User: The target is a type II toxin-antitoxin system PemK/MazF family toxin from Acidimicrobiia: MDGRSPLTAAAGDIWLADRGEEARRLVFVISDSRFHRLAERAIVAPVLLTAPVPPRPWHIPLTENRAVAVNQLGTLAIDRLLERVEWAGAETLRQARRAVRAITS

The starting nanobody, numbered sequentially along its chain, is: QVQLQESGGGLVQAGGSLKLSCTASGLTFSTYAMGWFRQIARKKREFVASISSSGSTTNYLDSVKGRFIISRDDAKNTLYLQMNSLKPEDTAVYYCAATDVSTSLYYEAVYAYWGQGTQVTVSS

Structure prediction before any mutation:
Amino acid sequence: MDGRSPLTAAAGDIWLADRGEEARRLVFVISDSRFHRLAERAIVAPVLLTAPVPPRPWHIPLTENRAVAVNQLGTLAIDRLLERVEWAGAETLRQARRAVRAITS
Amino acid sequence: QVQLQESGGGLVQAGGSLKLSCTASGLTFSTYAMGWFRQIARKKREFVASISSSGSTTNYLDSVKGRFIISRDDAKNTLYLQMNSLKPEDTAVYYCAATDVSTSLYYEAVYAYWGQGTQVTVSS
């Protein structure tokens, strides 16, 4: 990993991720960079390229078509984050984290 | 229901040209970035070209740069790939794809919708 090291991944980022031999996919990073450094892992949720209609409370909108599926939290080794695609924004991150709290408490 | 339909494939001599088309329905075409990918038998699909939703930004696989031209006609909901100076190594199934993601368009993982593919065969 060079100047675009996955250790630069931040909460609220959308990254292209490699999950072994399967097709690559987009993931939304929920965990912050301190966790990434300590654990060498990220807590992520998949980005749905075609979100369900109507969306459920655990689908955080990115566009009219894309959403973060926070009900599908997972962990990923940090070196499986290949390239940052976009930053989803502070409001999206707040909504995603709020939704995680709602479904876990 | 989104559908992408490729056409224009076929058999062509090395050095020749083909123009591929991809007609889209069931989406607001002007808001989508579009890409062409190709698959050589038993290999992973590889990026060929992309064009932004506005049409202002294009990207190409290095080996096709200068020979292939991606374009779009939003009035016709149609994506094109003009392929010139064709070589036998360009032989593949060509797919069109669509996404509302604005960057990293060379990754197939960002594309939500795909066509069924059209065969291009370049003979020596």

Reply: All structures and binding effects here are computed predictions rather than laboratory measurements.

User: If we swap in Y107H, does the binder hold onto the target any differently?

Reply: Yes, it is predicted to hold on better. In the binder's CDR3 loop, Tyr107 rests against target Leu16 and Glu83 and hydrogen-bonds to Glu83. Histidine gives up the packing on Glu83 but keeps the rest, so a smaller polar ring may fit this spot more comfortably. Y107H is carried forward in the running best.

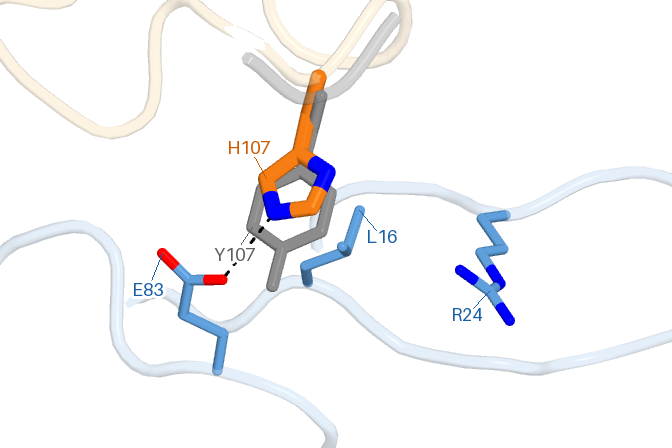
Y107H is shown with target Leu16, Arg24 and Glu83, with the old side chain gray, the new one orange and target residues blue. In every panel, a dashed line is a polar contact in that particular model; only those that persist from model to model count as bonds in the text.

User: Could Y32Q give the binder a tighter hold?

Reply: Yes, a tighter hold is predicted. Tyr32, in CDR1, hydrogen-bonds to target Asn65, whereas glutamine only grazes it, so the contacts don't explain the gain. The running best now carries Y107H and Y32Q.

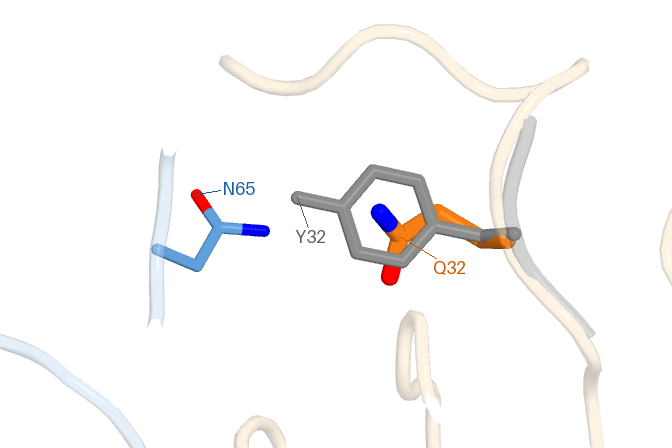
Y32Q is shown beside target Asn65.

User: Suppose D100N, T103I, S104I and Y113L were introduced into that running best. What would happen?

Reply: Predicted binding weakens sharply. In CDR3, Asp100 forms a salt bridge with target Arg66 and hydrogen-bonds to target Thr63 and Asn65. Binder Thr103 hydrogen-bonds to the target's Val85 backbone and Ser104 to its Glu83, while Tyr113 leans on its Thr50. The mutations remove a charge and several hydroxyls, and the variant has no reliable pose. No single mutation can be blamed, and none is kept.

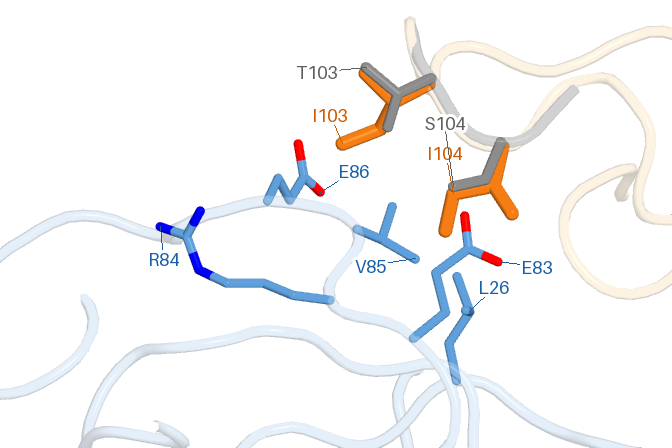
S104I and T103I are laid onto the earlier design's pose, near target Glu83, Arg84 and Val85.

User: Does combining D100N, S104A, V110L and A112T improve recognition of the target?

Reply: No, computed recognition is far worse than for the running best. This variant removes Asp100's charge and Ser104's hydroxyl, and enlarges Val110 and Ala112, which sit against target Leu26 and Leu49 respectively. Lost polar contacts or crowding could be responsible, but its placement is too uncertain to tell.

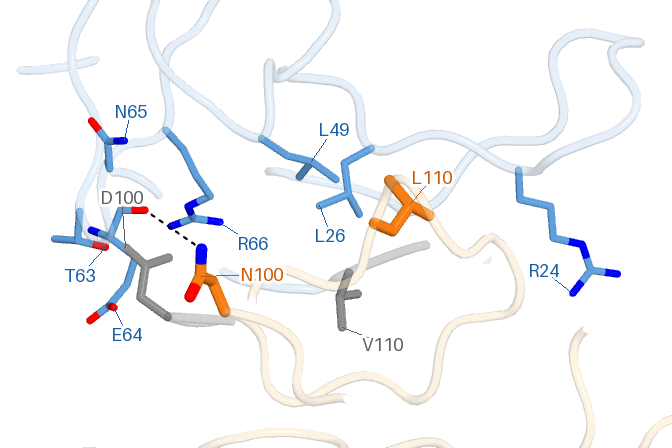
D100N and V110L are shown with target Leu26, Leu49, Thr63, Asn65 and Arg66.

User: If we swap in T103Y, V110R, Y111I and Y113P, does the hold change?

Reply: Yes, the modelled binder loses much of its hold. The original CDR3 residues meet target Val85, Leu26, Leu49 and Thr50 respectively, Tyr111 only faintly. No dependable pose emerges afterward. A charge beside a leucine, or proline's constraint on the loop, could be costly, but this variant doesn't separate the effects.

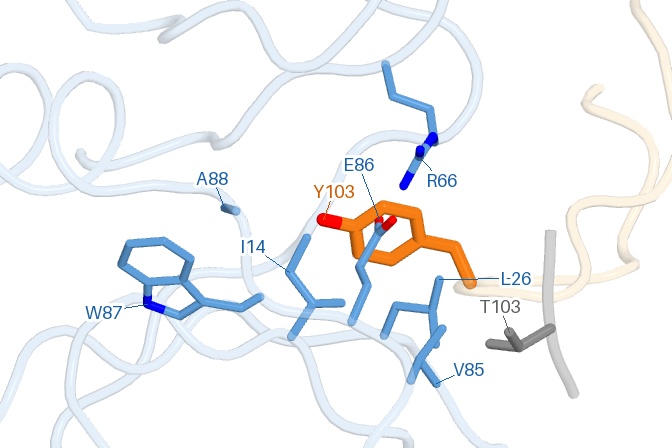
T103Y is laid onto the earlier design's pose, near target Val85, Glu86 and Trp87.

User: Could D100T alone tighten the hold?

Reply: No, a much looser hold is predicted. Threonine can hydrogen-bond, but it lacks the negative charge that pairs Asp100 with target Arg66. That loss plausibly contributes, although the new contacts can't be assigned reliably.

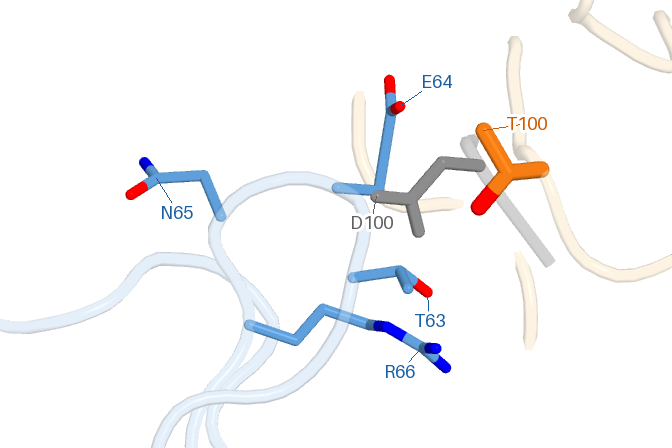
D100T is shown with target Thr63, Glu64, Asn65 and Arg66.

User: Suppose D100E were introduced. What would happen to binding?

Reply: It is expected to weaken greatly. Glutamate keeps the charge, yet the variant finds no convincing pose. Its extra methylene may push the carboxylate past the spot where aspartate engages target Thr63, Asn65 and Arg66 together. Reach appears to matter as well as charge.

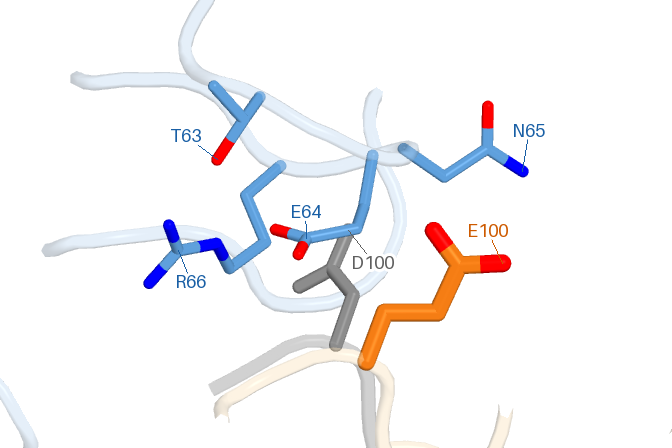
D100E is shown against the target loop from Thr63 to Arg66.

User: Does V101M confer improved recognition?

Reply: No, predicted recognition worsens. Val101, in CDR3, lies against target Arg66, while methionine reaches target Leu26 and Glu86 instead. Binder Gln32 gains a hydrogen bond to target Asn65, and Asp100 gains bonds to the target backbone at Glu64 and Asn65. However, Asp100 loses its salt bridge, Ser104 its bond to target Glu83, and Val110 its contact with target Leu26. The longer side chain seems to unsettle its neighbors.

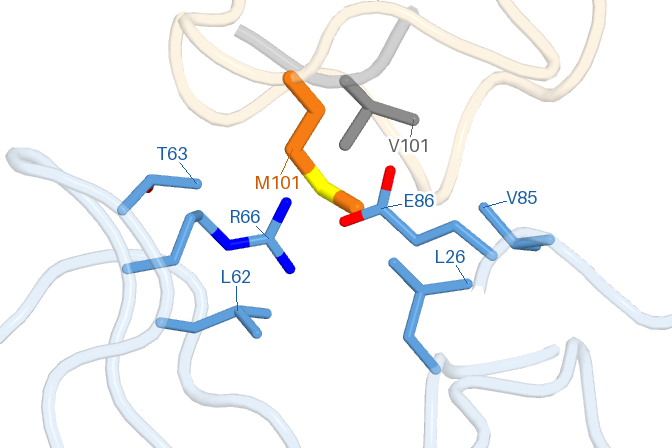
V101M is shown with target Leu26, Arg66 and Glu86.

User: If we swap in T103E, does the binder hold on any differently?

Reply: Yes, it loses hold in the prediction. Thr103 hydrogen-bonds to the backbone of target Val85, in a strand, whereas glutamate hardly meets that residue. Binder Ser104 picks up packing against Val85, apparently too little to compensate.

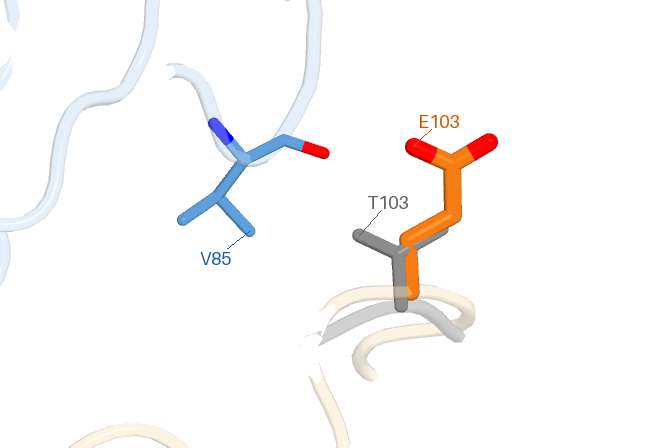
T103E is shown beside target Val85.

User: Could S104G give a tighter hold?

Reply: No, the computed hold is looser. Ser104 hydrogen-bonds to target Glu83, while glycine makes no lasting contact. A hydroxyl is a good partner for a carboxylate, so its removal is the likely cost, perhaps along with a floppier loop.

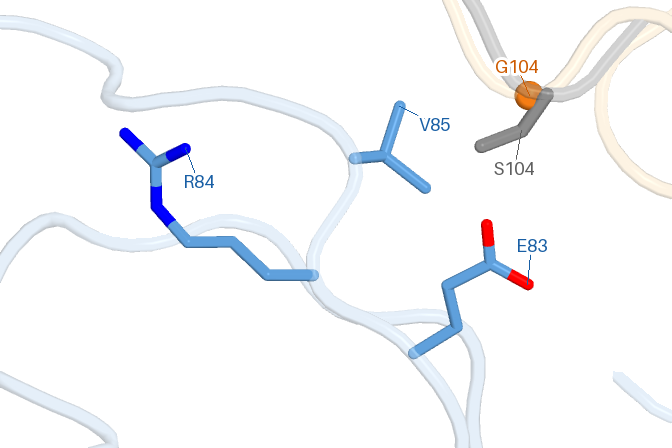
S104G is shown with target Glu83, Arg84 and Val85.

User: Suppose we introduce V101F. What happens to binding?

Reply: It is predicted to weaken. Phenylalanine keeps valine's contact with target Arg66 and adds the target's Leu26, Val85 and Glu86. Binder Ser104, Tyr106 and His107 gain packing too, but Ser104 loses its hydrogen bond to target Glu83. Methionine costs that same bond, suggesting that bulk here disturbs polar contacts worth more than the added packing.

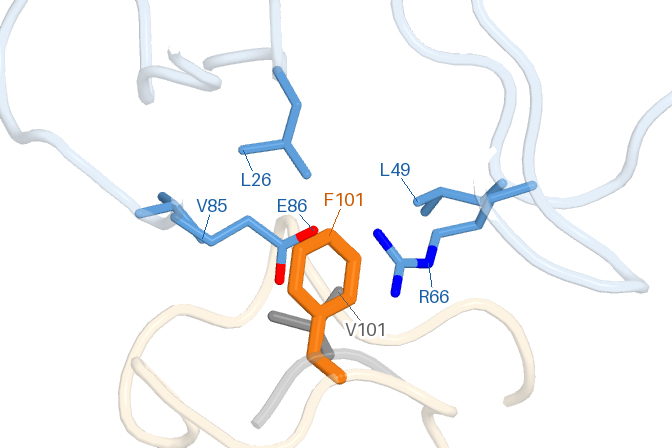
V101F is shown with target Leu26, Arg66, Val85 and Glu86.

User: Does Q32E improve recognition of the target?

Reply: No, modelled recognition worsens. Glutamine and glutamate both just brush target Asn65, so the contacts offer no explanation. One possibility is that a negative charge is unwelcome near the target loop that carries Glu64.

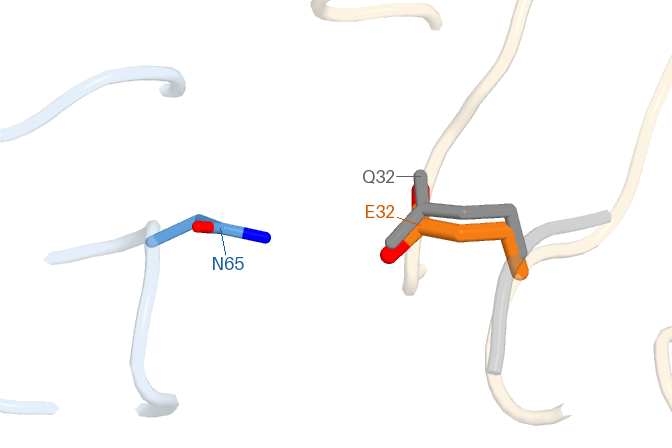
Q32E is shown beside target Asn65.

User: If we swap in A112W, is the hold any different?

Reply: Yes, it is predicted to be far weaker. Ala112 sets its methyl group against target Leu49, and with tryptophan the binder can't be placed with confidence. The large ring probably needs more room than this spot offers.

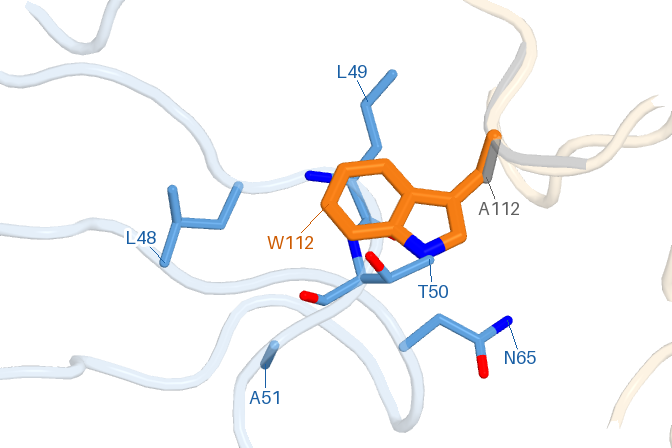
A112W is laid onto the earlier design's pose, near target Leu49, Thr50 and Asn65.

User: Could Y111D tighten the binder's hold?

Reply: No, the expected hold is much looser. Tyr111 only skims target Leu49, and the variant has no trustworthy pose, so direct contacts explain little. The aromatic ring may support the shape of CDR3, or aspartate may be poorly tolerated beside a hydrophobic patch.

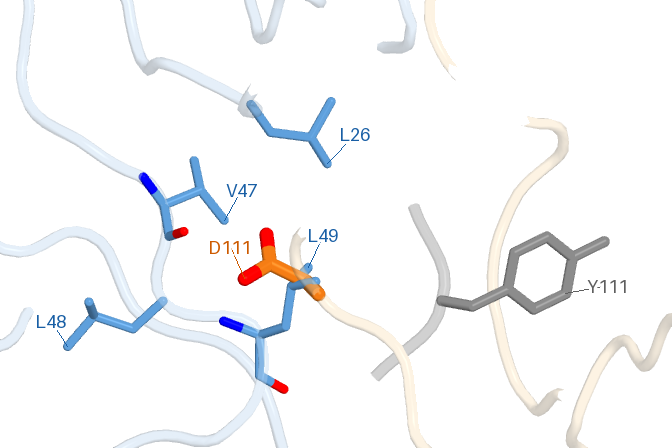
Y111D is laid onto the earlier design's pose, near target Leu26, Val47, Leu48 and Leu49.

User: Suppose D100K, S104R, Y111D and Y113L were introduced together. How would binding respond?

Reply: Computed binding falls steeply. Lysine puts a positive charge where Asp100 pairs with target Arg66, arginine replaces the small serine bonded to target Glu83, and leucine replaces the ring on target Thr50. No clear pose results. Y111D is already very damaging alone, so the cost of the others is unknown.

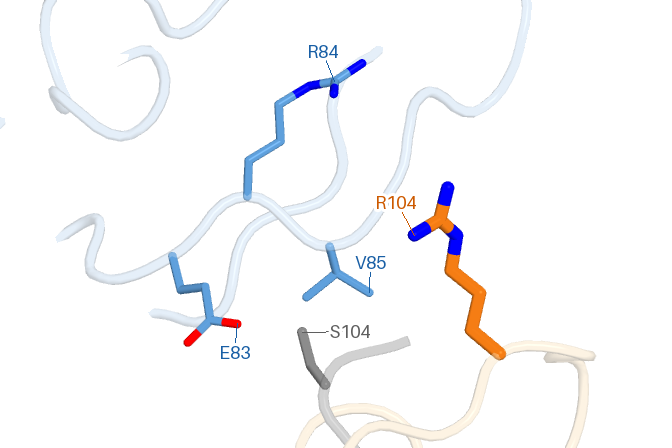
S104R is laid onto the earlier design's pose, near target Glu83, Arg84 and Val85.

User: Does A112V confer better recognition?

Reply: No, predicted recognition is far worse. Alanine fits against target Leu49, but even this modest enlargement leaves the binder without a settled pose. Together with the tryptophan result, that suggests a tight space where small size matters more than hydrophobicity.

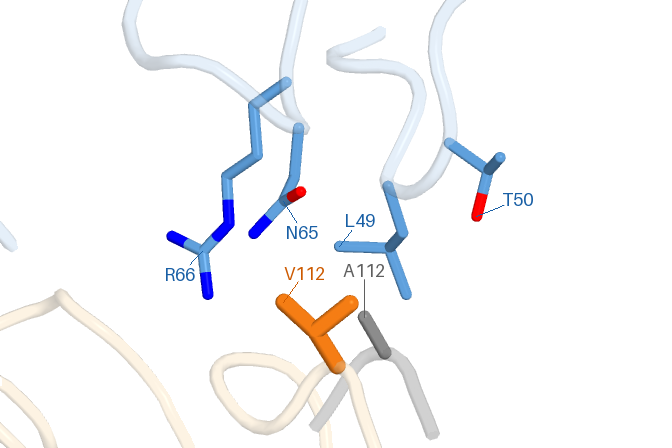
A112V is shown with target Leu49, Thr50, Asn65 and Arg66.

User: If we swap in D100S, does the binder hold on differently?

Reply: Yes, it loses much of its predicted hold. Serine is short and neutral, so it cannot replace the salt bridge to target Arg66, and the variant's pose is uncertain. With threonine and glutamate also faring badly, the site seems to need both aspartate's charge and its length.

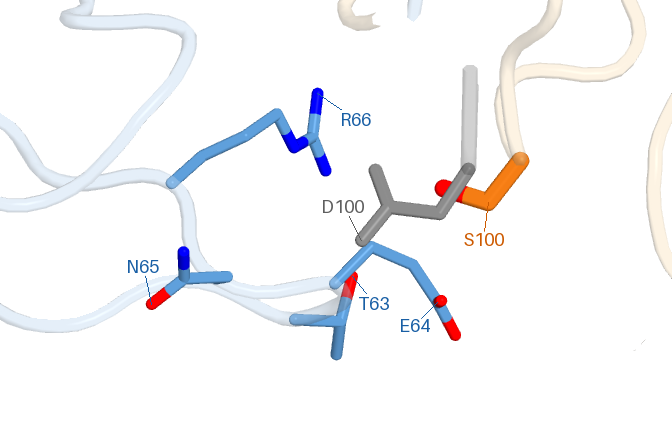
D100S is shown with target Thr63, Glu64, Asn65 and Arg66.

User: Could T31K, S102K, T103R and Y111W together give a tighter hold?

Reply: Yes, the modelled hold is tighter. In CDR1, Thr31 has no stable target contact, whereas Lys31 forms a salt bridge with target Glu64. In CDR3, position 102 makes no lasting contact before or after, and Trp111 grazes target Leu49 as tyrosine does. Arg103 gives up the bond to the target's Val85 backbone and sits near the like charge of target Arg84.

The new salt bridge may outweigh that apparent cost, but no variant isolates it. All four mutations join Y32Q and Y107H in the running best.

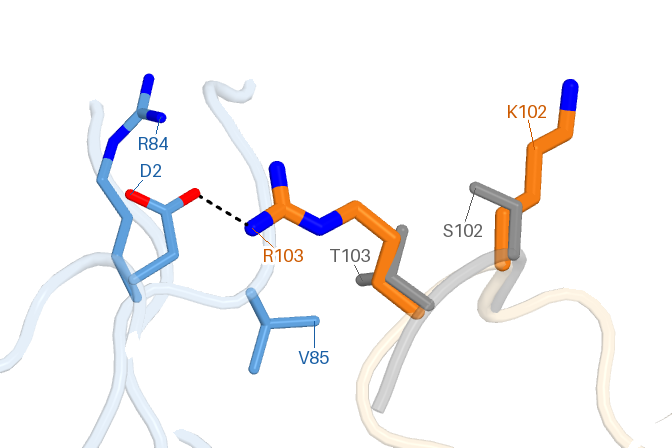
T103R and S102K are shown with target Asp2, Arg84 and Val85.

User: Suppose A109P were added to that running best. What would happen?

Reply: Binding is predicted to weaken greatly. Ala109, in CDR3, rests against target Arg24, and the proline variant has no reliable placement. Proline restricts the backbone and removes its amide hydrogen, which may distort the loop. Alanine stays.

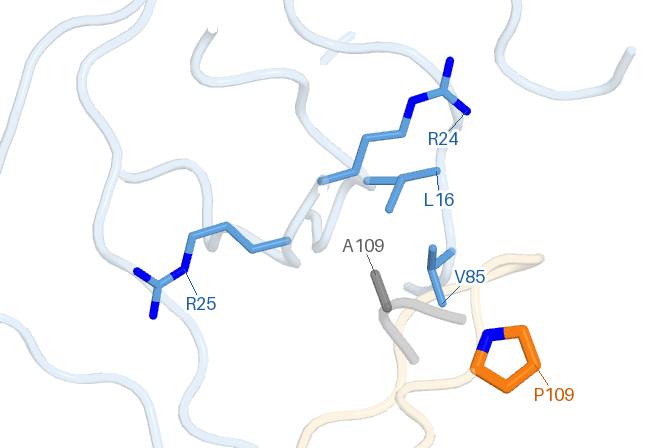
A109P is laid onto the earlier design's pose, near target Leu16, Arg24, Arg25 and Val85.

User: Which design is best overall?

Reply: The one carrying T31K, Y32Q, S102K, T103R, Y107H and Y111W is predicted to bind far better than the start, and its interface is modelled with confidence. Its sequence is: QVQLQESGGGLVQAGGSLKLSCTASGLTFSKQAMGWFRQIARKKREFVASISSSGSTTNYLDSVKGRFIISRDDAKNTLYLQMNSLKPEDTAVYYCAATDVKRSLYHEAVWAYWGQGTQVTVSS

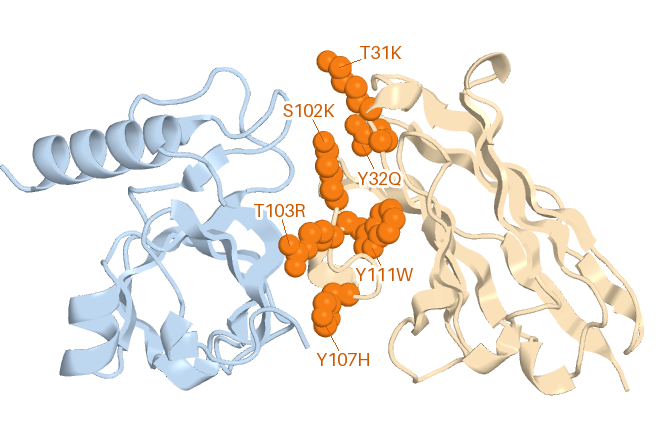
The final complex is shown with the target pale blue, the binder pale orange and the side chains that differ from the start as orange spheres.

User: What does this target want from a binder?

Reply: The predictions favor an interface carried mainly by CDR3, with aspartate at binder position 100 engaging target Thr63 and Arg66. They also favor hydrogen-bond donors around target Glu83, supplied by Ser104, Tyr106 and His107, with histidine preferred to tyrosine at 107.

Around these polar contacts, compact side chains do much of the packing: binder Val101 on target Arg66, Ala109 on Arg24, Val110 on Leu26 and Ala112 on Leu49. Binder Tyr113 adds a contact with target Thr50, although positions 110 and 113 are never changed alone and 106 is never changed at all. An aromatic residue appears to suit position 111. In CDR1, glutamine is favored at 32, and lysine at 31 complements target Glu64, though its benefit is seen only in combination.

The predictions argue against replacing Asp100, even with glutamate, enlarging Val101 or Ala112, stripping the side chain from Ser104, placing proline at 109, or putting acidic residues at 32, 103 or 111.